# Shaping a minibinder against KdsD

An arginine on one of the helices of KdsD gives this site its character: it offers a charged tip to pair with and a long stem to pack against. Around it lie acidic side chains and a patch of nonpolar ones. KdsD is an arabinose 5-phosphate isomerase, here from Burkholderiales, and the sequence may cover just one domain. The binder is a helical minibinder of 85 residues.

Target sequence: MGRRLLTHVRDVMRRGVDVPQVAQDVSSVALMREMSAKGLGCSAVVNASGELVGIFTDGDLRRCVEAGVDLRSRTAQDVMHARPLTIKPDLLAVAAARMMEEHGITAVLVADDNQRLQGVVHIRDLMRAKVI

Starting binder: MSDEEYKKLAEKLVDELLKEVKKHPELSTNKIKDMFYGLLLNAVRESGGNVNVAYIFLKVFEERGVISEEERKKIEKVFKTIFGD

Predicted starting complex, target first:
Amino acid sequence: MGRRLLTHVRDVMRRGVDVPQVAQDVSSVALMREMSAKGLGCSAVVNASGELVGIFTDGDLRRCVEAGVDLRSRTAQDVMHARPLTIKPDLLAVAAARMMEEHGITAVLVADDNQRLQGVVHIRDLMRAKVI
Amino acid sequence: MSDEEYKKLAEKLVDELLKEVKKHPELSTNKIKDMFYGLLLNAVRESGGNVNVAYIFLKVFEERGVISEEERKKIEKVFKTIFGD
Repeated sequence: MGRRLLTHVRDVMRRGVDVPQVAQDVSSVALMREMSAKGLGCSAVVNASGELVGIFTDGDLRRCVEAGVDLRSRTAQDVMHARPLTIKPDLLAVAAARMMEEHGITAVLVADDNQRLQGVVHIRDLMRAKVI
Repeated sequence: MSDEEYKKLAEKLVDELLKEVKKHPELSTNKIKDMFYGLLLNAVRESGGNVNVAYIFLKVFEERGVISEEERKKIEKVFKTIFGD
């Protein structure tokens, strides 16, 4: 737990193609396929300028199913949660662990001061890096 | 894995989860639903997005009384849209 106190979020986060993400105007089906393929239980949603605008999770999929949402008629923007919880890349990785515990989540998106998606940290990444 | 092997796996995992749920009467309906959806989504993900695995698990959910026939059909339709042809 405390043995890697100087590890930063950017040192453990997944980057680039390993980050589950879609553009806001893609179909909700494409969003759900991206989420599934990356295996982290979530996907980021970004706008045309590359800004992070939303998140979609496995729990959101359950709620769409229960509500009878017609996924073929919806985009990622239509089904996402706006204003996703994020952490900055320069924070200590233990702060990501605390945030996950506080919010009952297993992954947190990493964004910079300009809301540009930088990566994602999953609880397994923190365990692998011995942050927790 | 064959369909029969997936069915036996689903029966094992569903029966194990039902036992665990029964030990915890404080669990809300929403929490229980999350646990079974997690089981379903994990199975589909591990099979590489194979929608037939979802159908097998959902049929077992119905047989065990976790979901109704109506709920099974509703979920199958969504999973066919996401993972089917």

All structures and binding effects here are computed, and none is measured.

In the starting model, the binder's second helix meets that arginine, target R62. Binder K33 and Y37 pack against it, D34 forms a salt bridge with it, and K33 also pairs with target E66. Farther along, binder L41 and R45 reach target D58. The binder's fourth helix lays V78 on target V65, I82 against target M32, L61 and L71, and F83 on target S36. Each variant is built on the current lead, which at first is this starting design.

## 1. I82->W

Adding I82->W to the binder should make binding much weaker. In the fourth helix, isoleucine rests on target M32, L61 and L71 while its backbone hydrogen-bonds to target R33. Tryptophan keeps that packing and also reaches target V65 and R72, but the hydrogen bond goes, and binder F83 leaves target S36. New contacts from binder N30 and D34 to target R62 and R63 do not compensate. The large ring probably unseats the end of the helix.

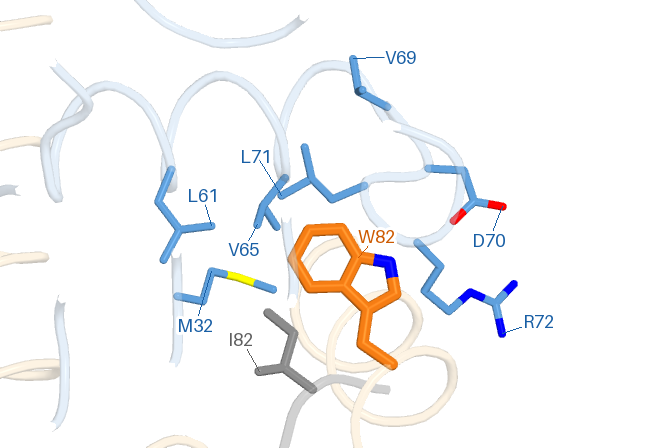
I82->W near target M32, L61, V65, L71 and R72, with the old binder laid onto the new pose, the old side chain gray, the new one orange and target residues blue. Here and below, any dashes link polar atoms that lie close in one sampled model; the description keeps to bonds found in a majority of the models.

## 2. T81->K

Next to the current lead, the T81->K variant is predicted to bind far worse. Threonine packs on target R72, and lysine puts a positive charge beside that arginine, so repulsion is a likely cost. The backbone at this position gains a hydrogen bond to target R33, but neighboring binder I82 loses target L71.

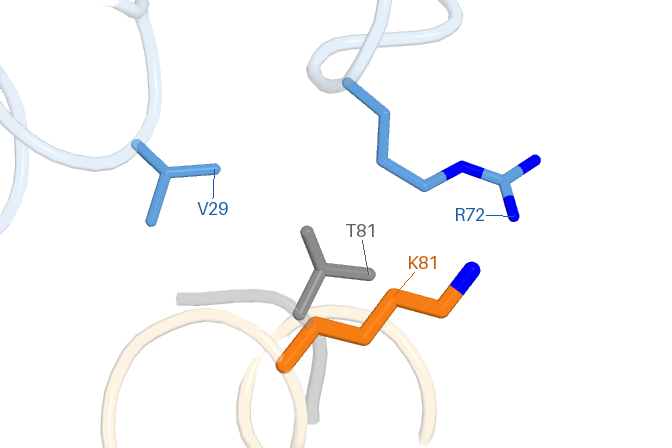
T81->K with target V29 and R72.

## 3. F83->L

In the modeled complex, the F83->L variant binds much less favorably than the current lead. Near the binder's C-terminus, phenylalanine lies against target S36, which leucine only grazes. Binder T81 gains a backbone hydrogen bond to target R33, while I82 comes away from target L61 and L71. I suspect the ring helps hold its neighbor in the nonpolar patch.

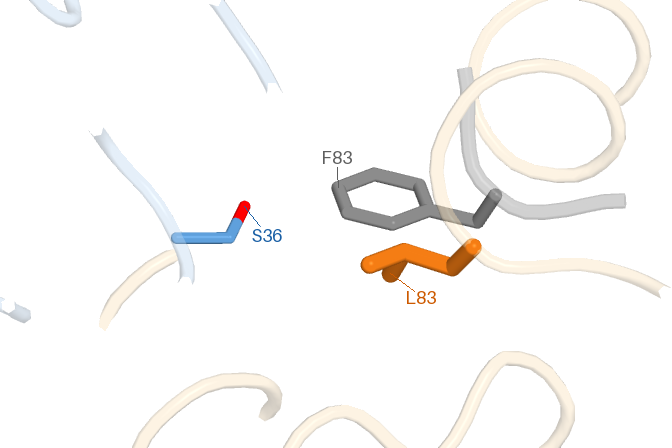
F83->L beside target S36.

## 4. K33->R

Modeling suggests that with K33->R the binder retains its affinity. Like lysine, arginine at this second-helix position packs on target R62 and forms a salt bridge with target E66. A long side chain with a positive tip seems sufficient in either form, and the lead keeps its lysine.

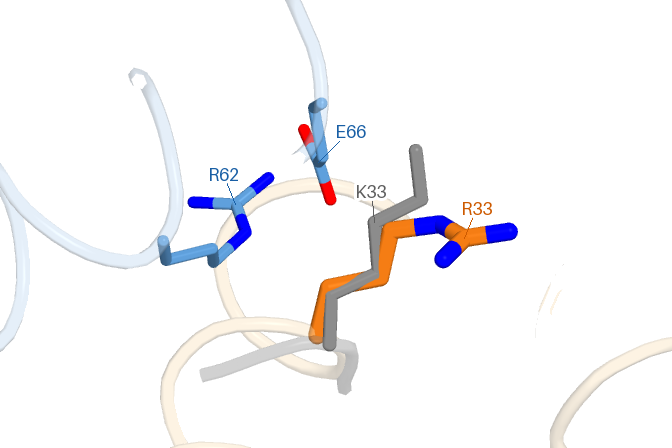
K33->R with target R62 and E66.

## 5. I82->F

The I82->F change should weaken binding sharply. Phenylalanine keeps target M32 and L71 and trades L61 for V29. As with tryptophan, binder N30 and D34 gain polar contacts, but the backbone hydrogen bond to target R33 disappears and binder F83 leaves target S36. Binder R45 also loses target G39. This patch appears to suit a compact, branched side chain better than an aromatic ring.

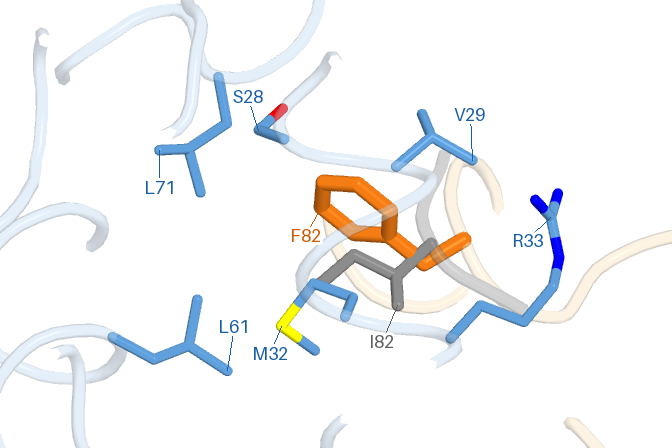
I82->F among target V29, M32, R33, L61 and L71.

## 6. L41->K

Compared with the current lead, the L41->K variant is expected to bind far worse. Leucine, in the second helix, packs against target D58. One might expect lysine to pair with that aspartate, but the variant has no reliable pose from which to read contacts. Perhaps the position is too enclosed for a charge and needs nonpolar packing.

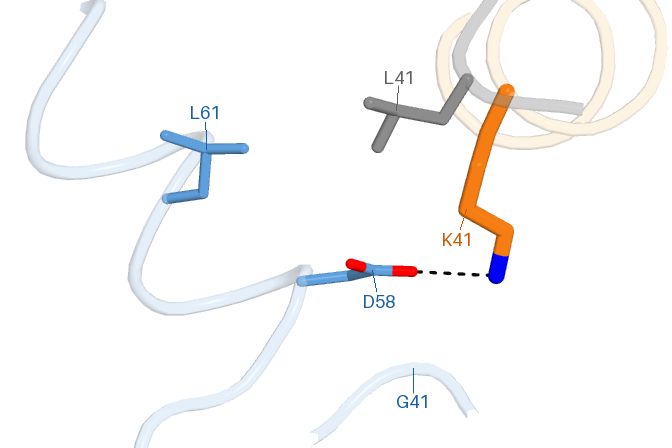
L41->K with target G41, D58 and L61.

## 7. I75->L

In the computed complex, the I75->L variant binds much less favorably than the current lead. Isoleucine in the fourth helix only brushes target V65, whereas leucine packs against it. Farther along, binder T81 gains a backbone hydrogen bond to target R33 and I82 loses target L71. That same exchange accompanies T81->K and F83->L, so it may signal an unfavorable shift of the helix.

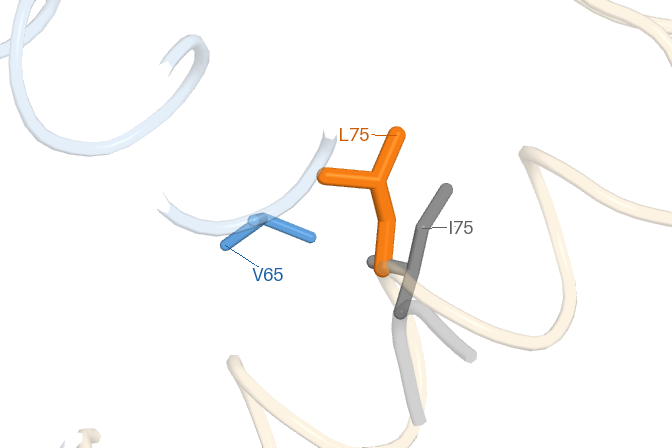
I75->L beside target V65.

## 8. L58->A

Modeling suggests that with L58->A the binder gains affinity. This position is in the binder's third helix, and neither side chain makes lasting contact with the target. Elsewhere, binder E71 comes near the like charge of target E66, and binder I82 loses target L61. Neither explains a gain, though the smaller residue may let the binder's helices settle differently. This variant becomes the current lead.

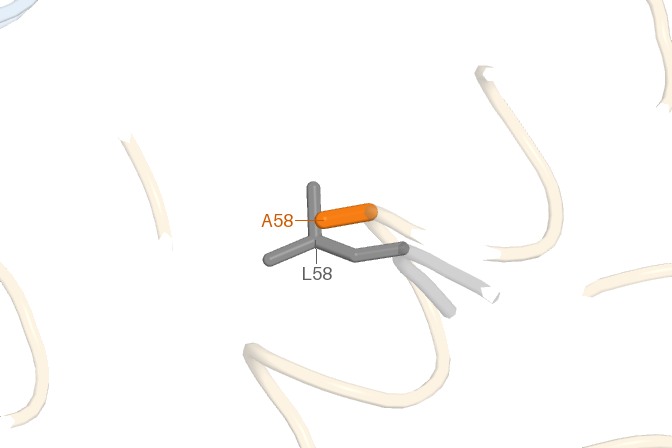
L58->A, with no target residue close enough to draw.

## 9. R45->Y

Adding R45->Y should make binding weaker. In the current lead, this second-helix arginine packs on G39 in a target loop. Tyrosine spreads across target S36, A37, K38 and G39, yet the wider contact does not pay. It may matter that the change removes a positive charge in the neighborhood of target D58, its partner in the starting model.

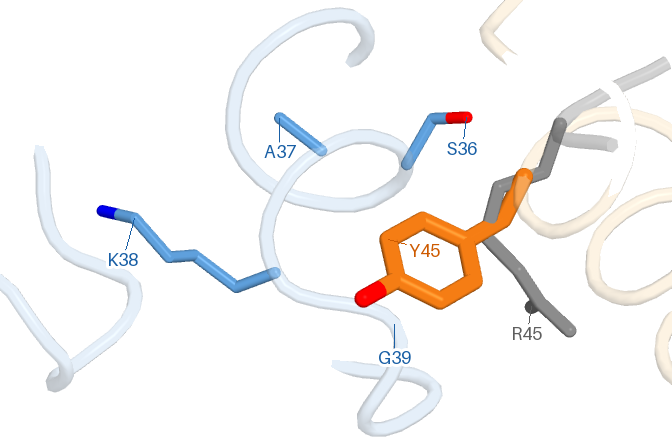
R45->Y with target S36, A37, K38 and G39.

## 10. Y37->K

Against the current lead, the Y37->K variant is predicted to bind far worse. Tyrosine packs on target R62 from the binder's second helix, and with lysine the complex has no trustworthy pose. Aromatic rings pack well against arginine, so trading one for a like charge plausibly removes an anchor and adds repulsion.

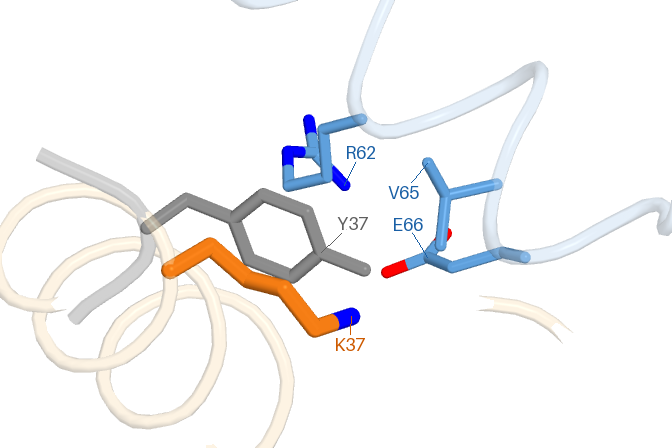
Y37->K with target R62, V65 and E66.

## 11. V78->S

In the modeled complex, the V78->S variant binds more favorably than the current lead. Valine in the fourth helix packs on target V65, and serine does too, with no new hydrogen bond to account for the gain. A smaller side chain may let the helix sit more comfortably, but the contacts do not establish that. The current lead now carries L58->A + V78->S.

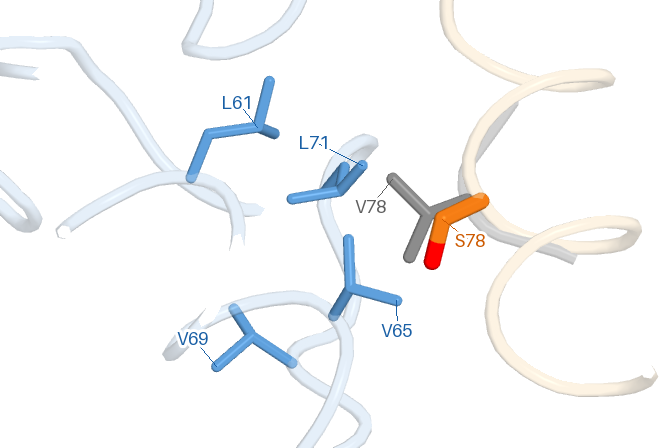
V78->S with target L61, V65, V69 and L71.

## 12. Y37->L

Modeling suggests that with Y37->L the binder loses a great deal of affinity. Leucine still packs on target R62, but binder K33, a helical turn away, loses both its packing on R62 and its salt bridge with target E66. Nonpolar contact alone seems insufficient. The tyrosine ring may also keep the arginine and its neighbors aligned.

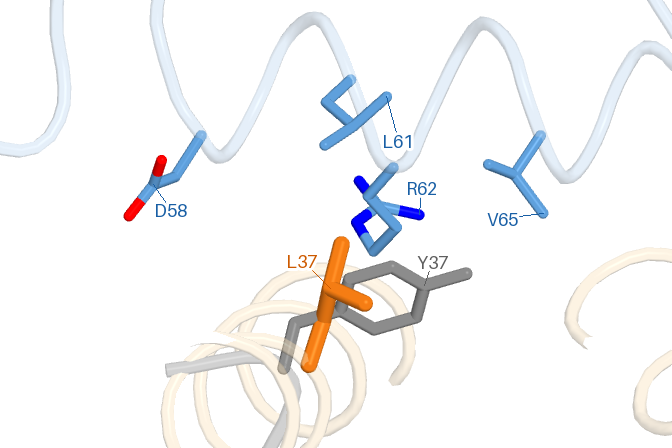
Y37->L with target D58, L61, R62 and V65.

## 13. R45->W

The R45->W change should make binding much weaker. Arginine now packs on target S36 and G39. Tryptophan covers the whole stretch from S36 to G39 and hydrogen-bonds to the S36 backbone, but binder K33 loses its salt bridge with target E66. As with tyrosine, a rigid, neutral ring seems a poor substitute for a flexible, charged chain, however much surface it touches.

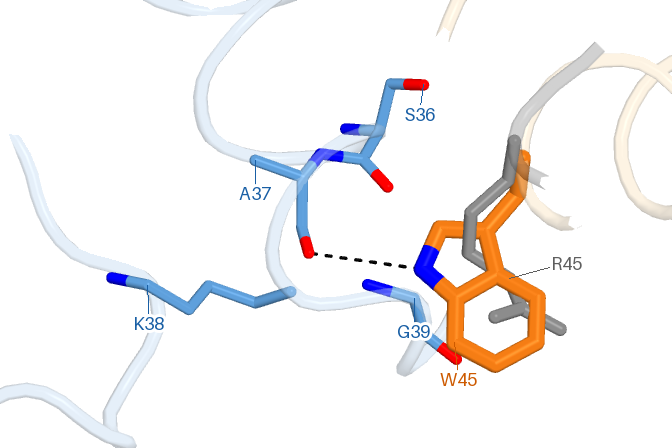
R45->W with target S36, A37, K38 and G39.

## 14. K7->R

Beside the current lead, the K7->R variant is expected to bind about equally well. Neither residue engages the target from this spot in the binder's first helix, and the positive charge is preserved. The lead is unchanged.

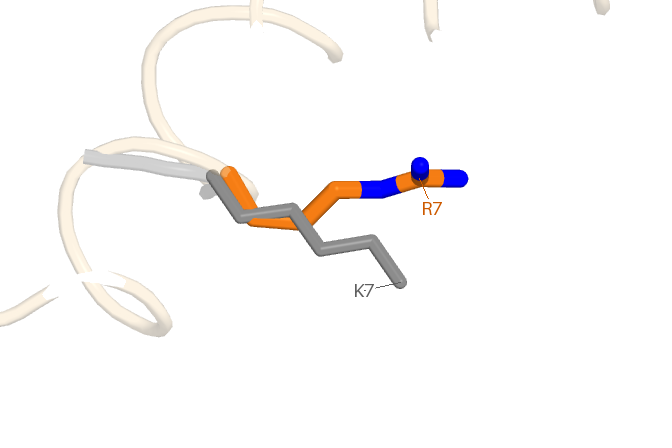
K7->R, with no target residue near enough to show.

## 15. V14->T

In the computed complex, the V14->T variant binds about as favorably as the current lead. Threonine has roughly the shape of valine, with a hydroxyl replacing a methyl. Neither holds a contact with the target from the first helix, and the change is not kept.

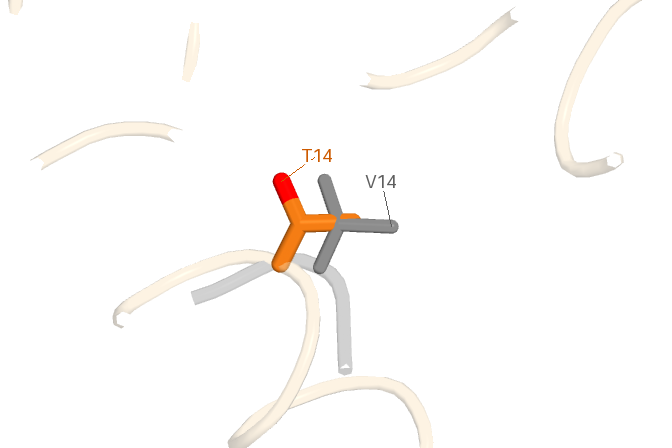
V14->T, with no target residue within drawing range.

## 16. M35->L

Modeling suggests that with M35->L the binder keeps much the same affinity. Although it lies between D34 and Y37 in the binder's second helix, this position makes no persistent target contact with either side chain. One nonpolar residue apparently stands in for the other, and methionine stays.

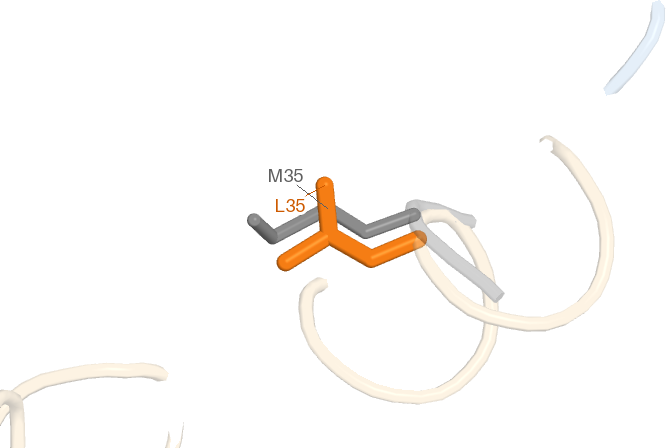
M35->L, with no target residue close enough to draw.

## 17. I82->W

Adding I82->W, this time to the lead carrying L58->A + V78->S, should make binding much weaker. Tryptophan keeps target M32 and L71 and adds L61 and V65, while binder D34 and R45 gain salt bridges with target R63 and D58, respectively. Once again, however, the backbone hydrogen bond to target R33 is lost and binder F83 leaves target S36. The smaller residue at binder position 78 does not appear to make room for the ring.

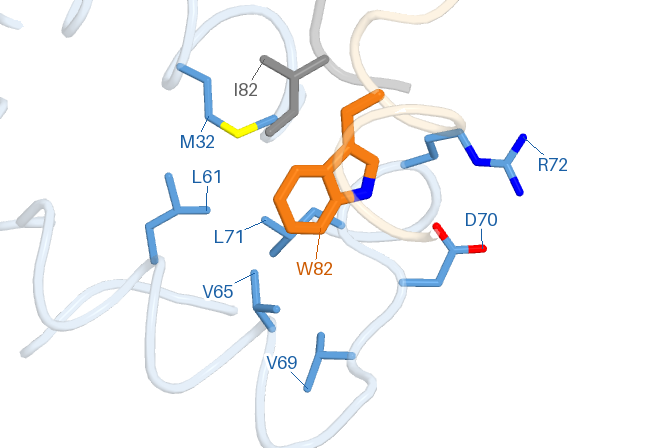
I82->W with target M32, L61, V65, L71 and R72.

## 18. Y37->D

Next to the current lead, the Y37->D variant is predicted to bind far worse. Aspartate could in principle pair with target R62, where tyrosine packs, but no dependable pose emerges. With lysine, leucine and aspartate all faring badly, the missing ring is a better common explanation than charge.

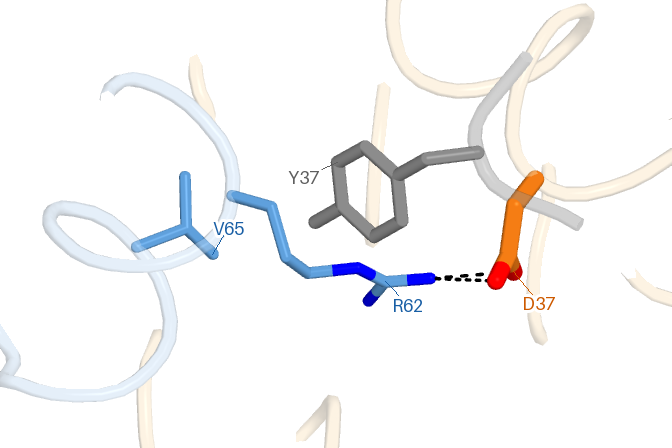
Y37->D with target R62 and V65.

## 19. L17->K

In the modeled complex, the L17->K variant binds about as favorably as the current lead. Neither side chain settles against the target from this first-helix position, which probably explains why a new charge is tolerated. The lead keeps its leucine.

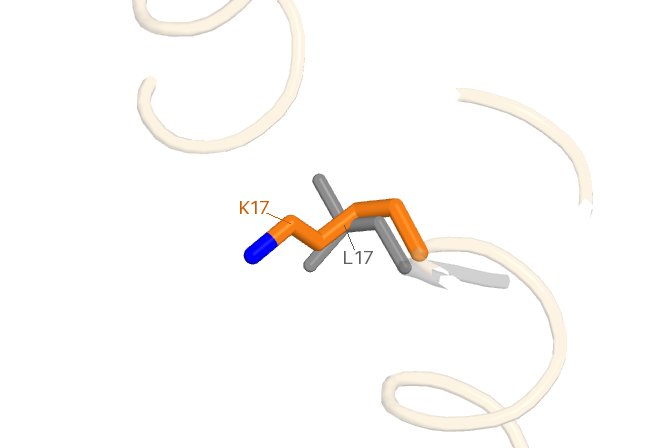
L17->K, with no target residue near enough to show.

## The resulting design

The best design overall carries L58->A + V78->S. It is predicted to bind far better than the start, and its interface is modeled with confidence.

Final binder: MSDEEYKKLAEKLVDELLKEVKKHPELSTNKIKDMFYGLLLNAVRESGGNVNVAYIFAKVFEERGVISEEERKKIEKSFKTIFGD

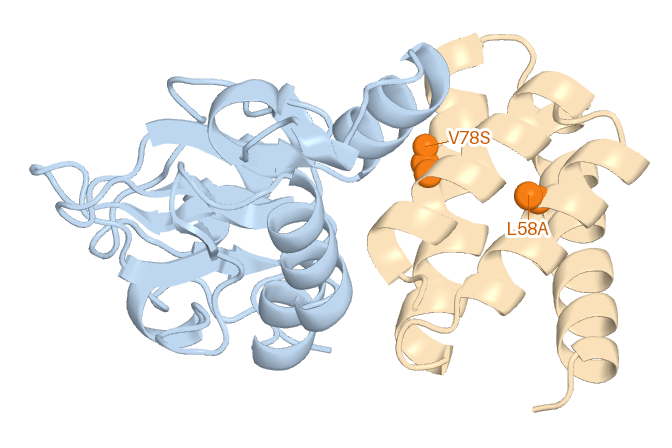
The whole final complex, with the target pale blue, the binder pale orange and the side chains that differ from the start as orange spheres.

## What this target wants

Around target R62, the predictions favor tyrosine at binder position 37 and a long, positive side chain at 33, either lysine or arginine, to reach target E66. Binder N30 and D34 add a hydrogen bond and a salt bridge to R62 in the final model, though neither position is varied. Leucine is favored over lysine at binder position 41, against target D58 and L61, and arginine over aromatic rings at 45, beside target S36 and G39.

Along the binder's fourth helix, the predictions favor isoleucine at 82, against target M32 and L71 with its backbone bonded to R33, and phenylalanine at 83 on target S36. Against target V65, they prefer isoleucine to leucine at binder position 75 and serine to valine at 78. Alanine at binder position 58 is also favored, apparently indirectly, while the changes tried at 7, 14, 17 and 35 make little predicted difference.

The models argue against removing the rings at binder positions 37 and 83, adding rings at 45 and 82, or placing lysine at 81 beside target R72. Extra contacts are a poor guide on this surface: both predicted gains come from smaller side chains, while the bulky rings touch more or different target residues and fare worse.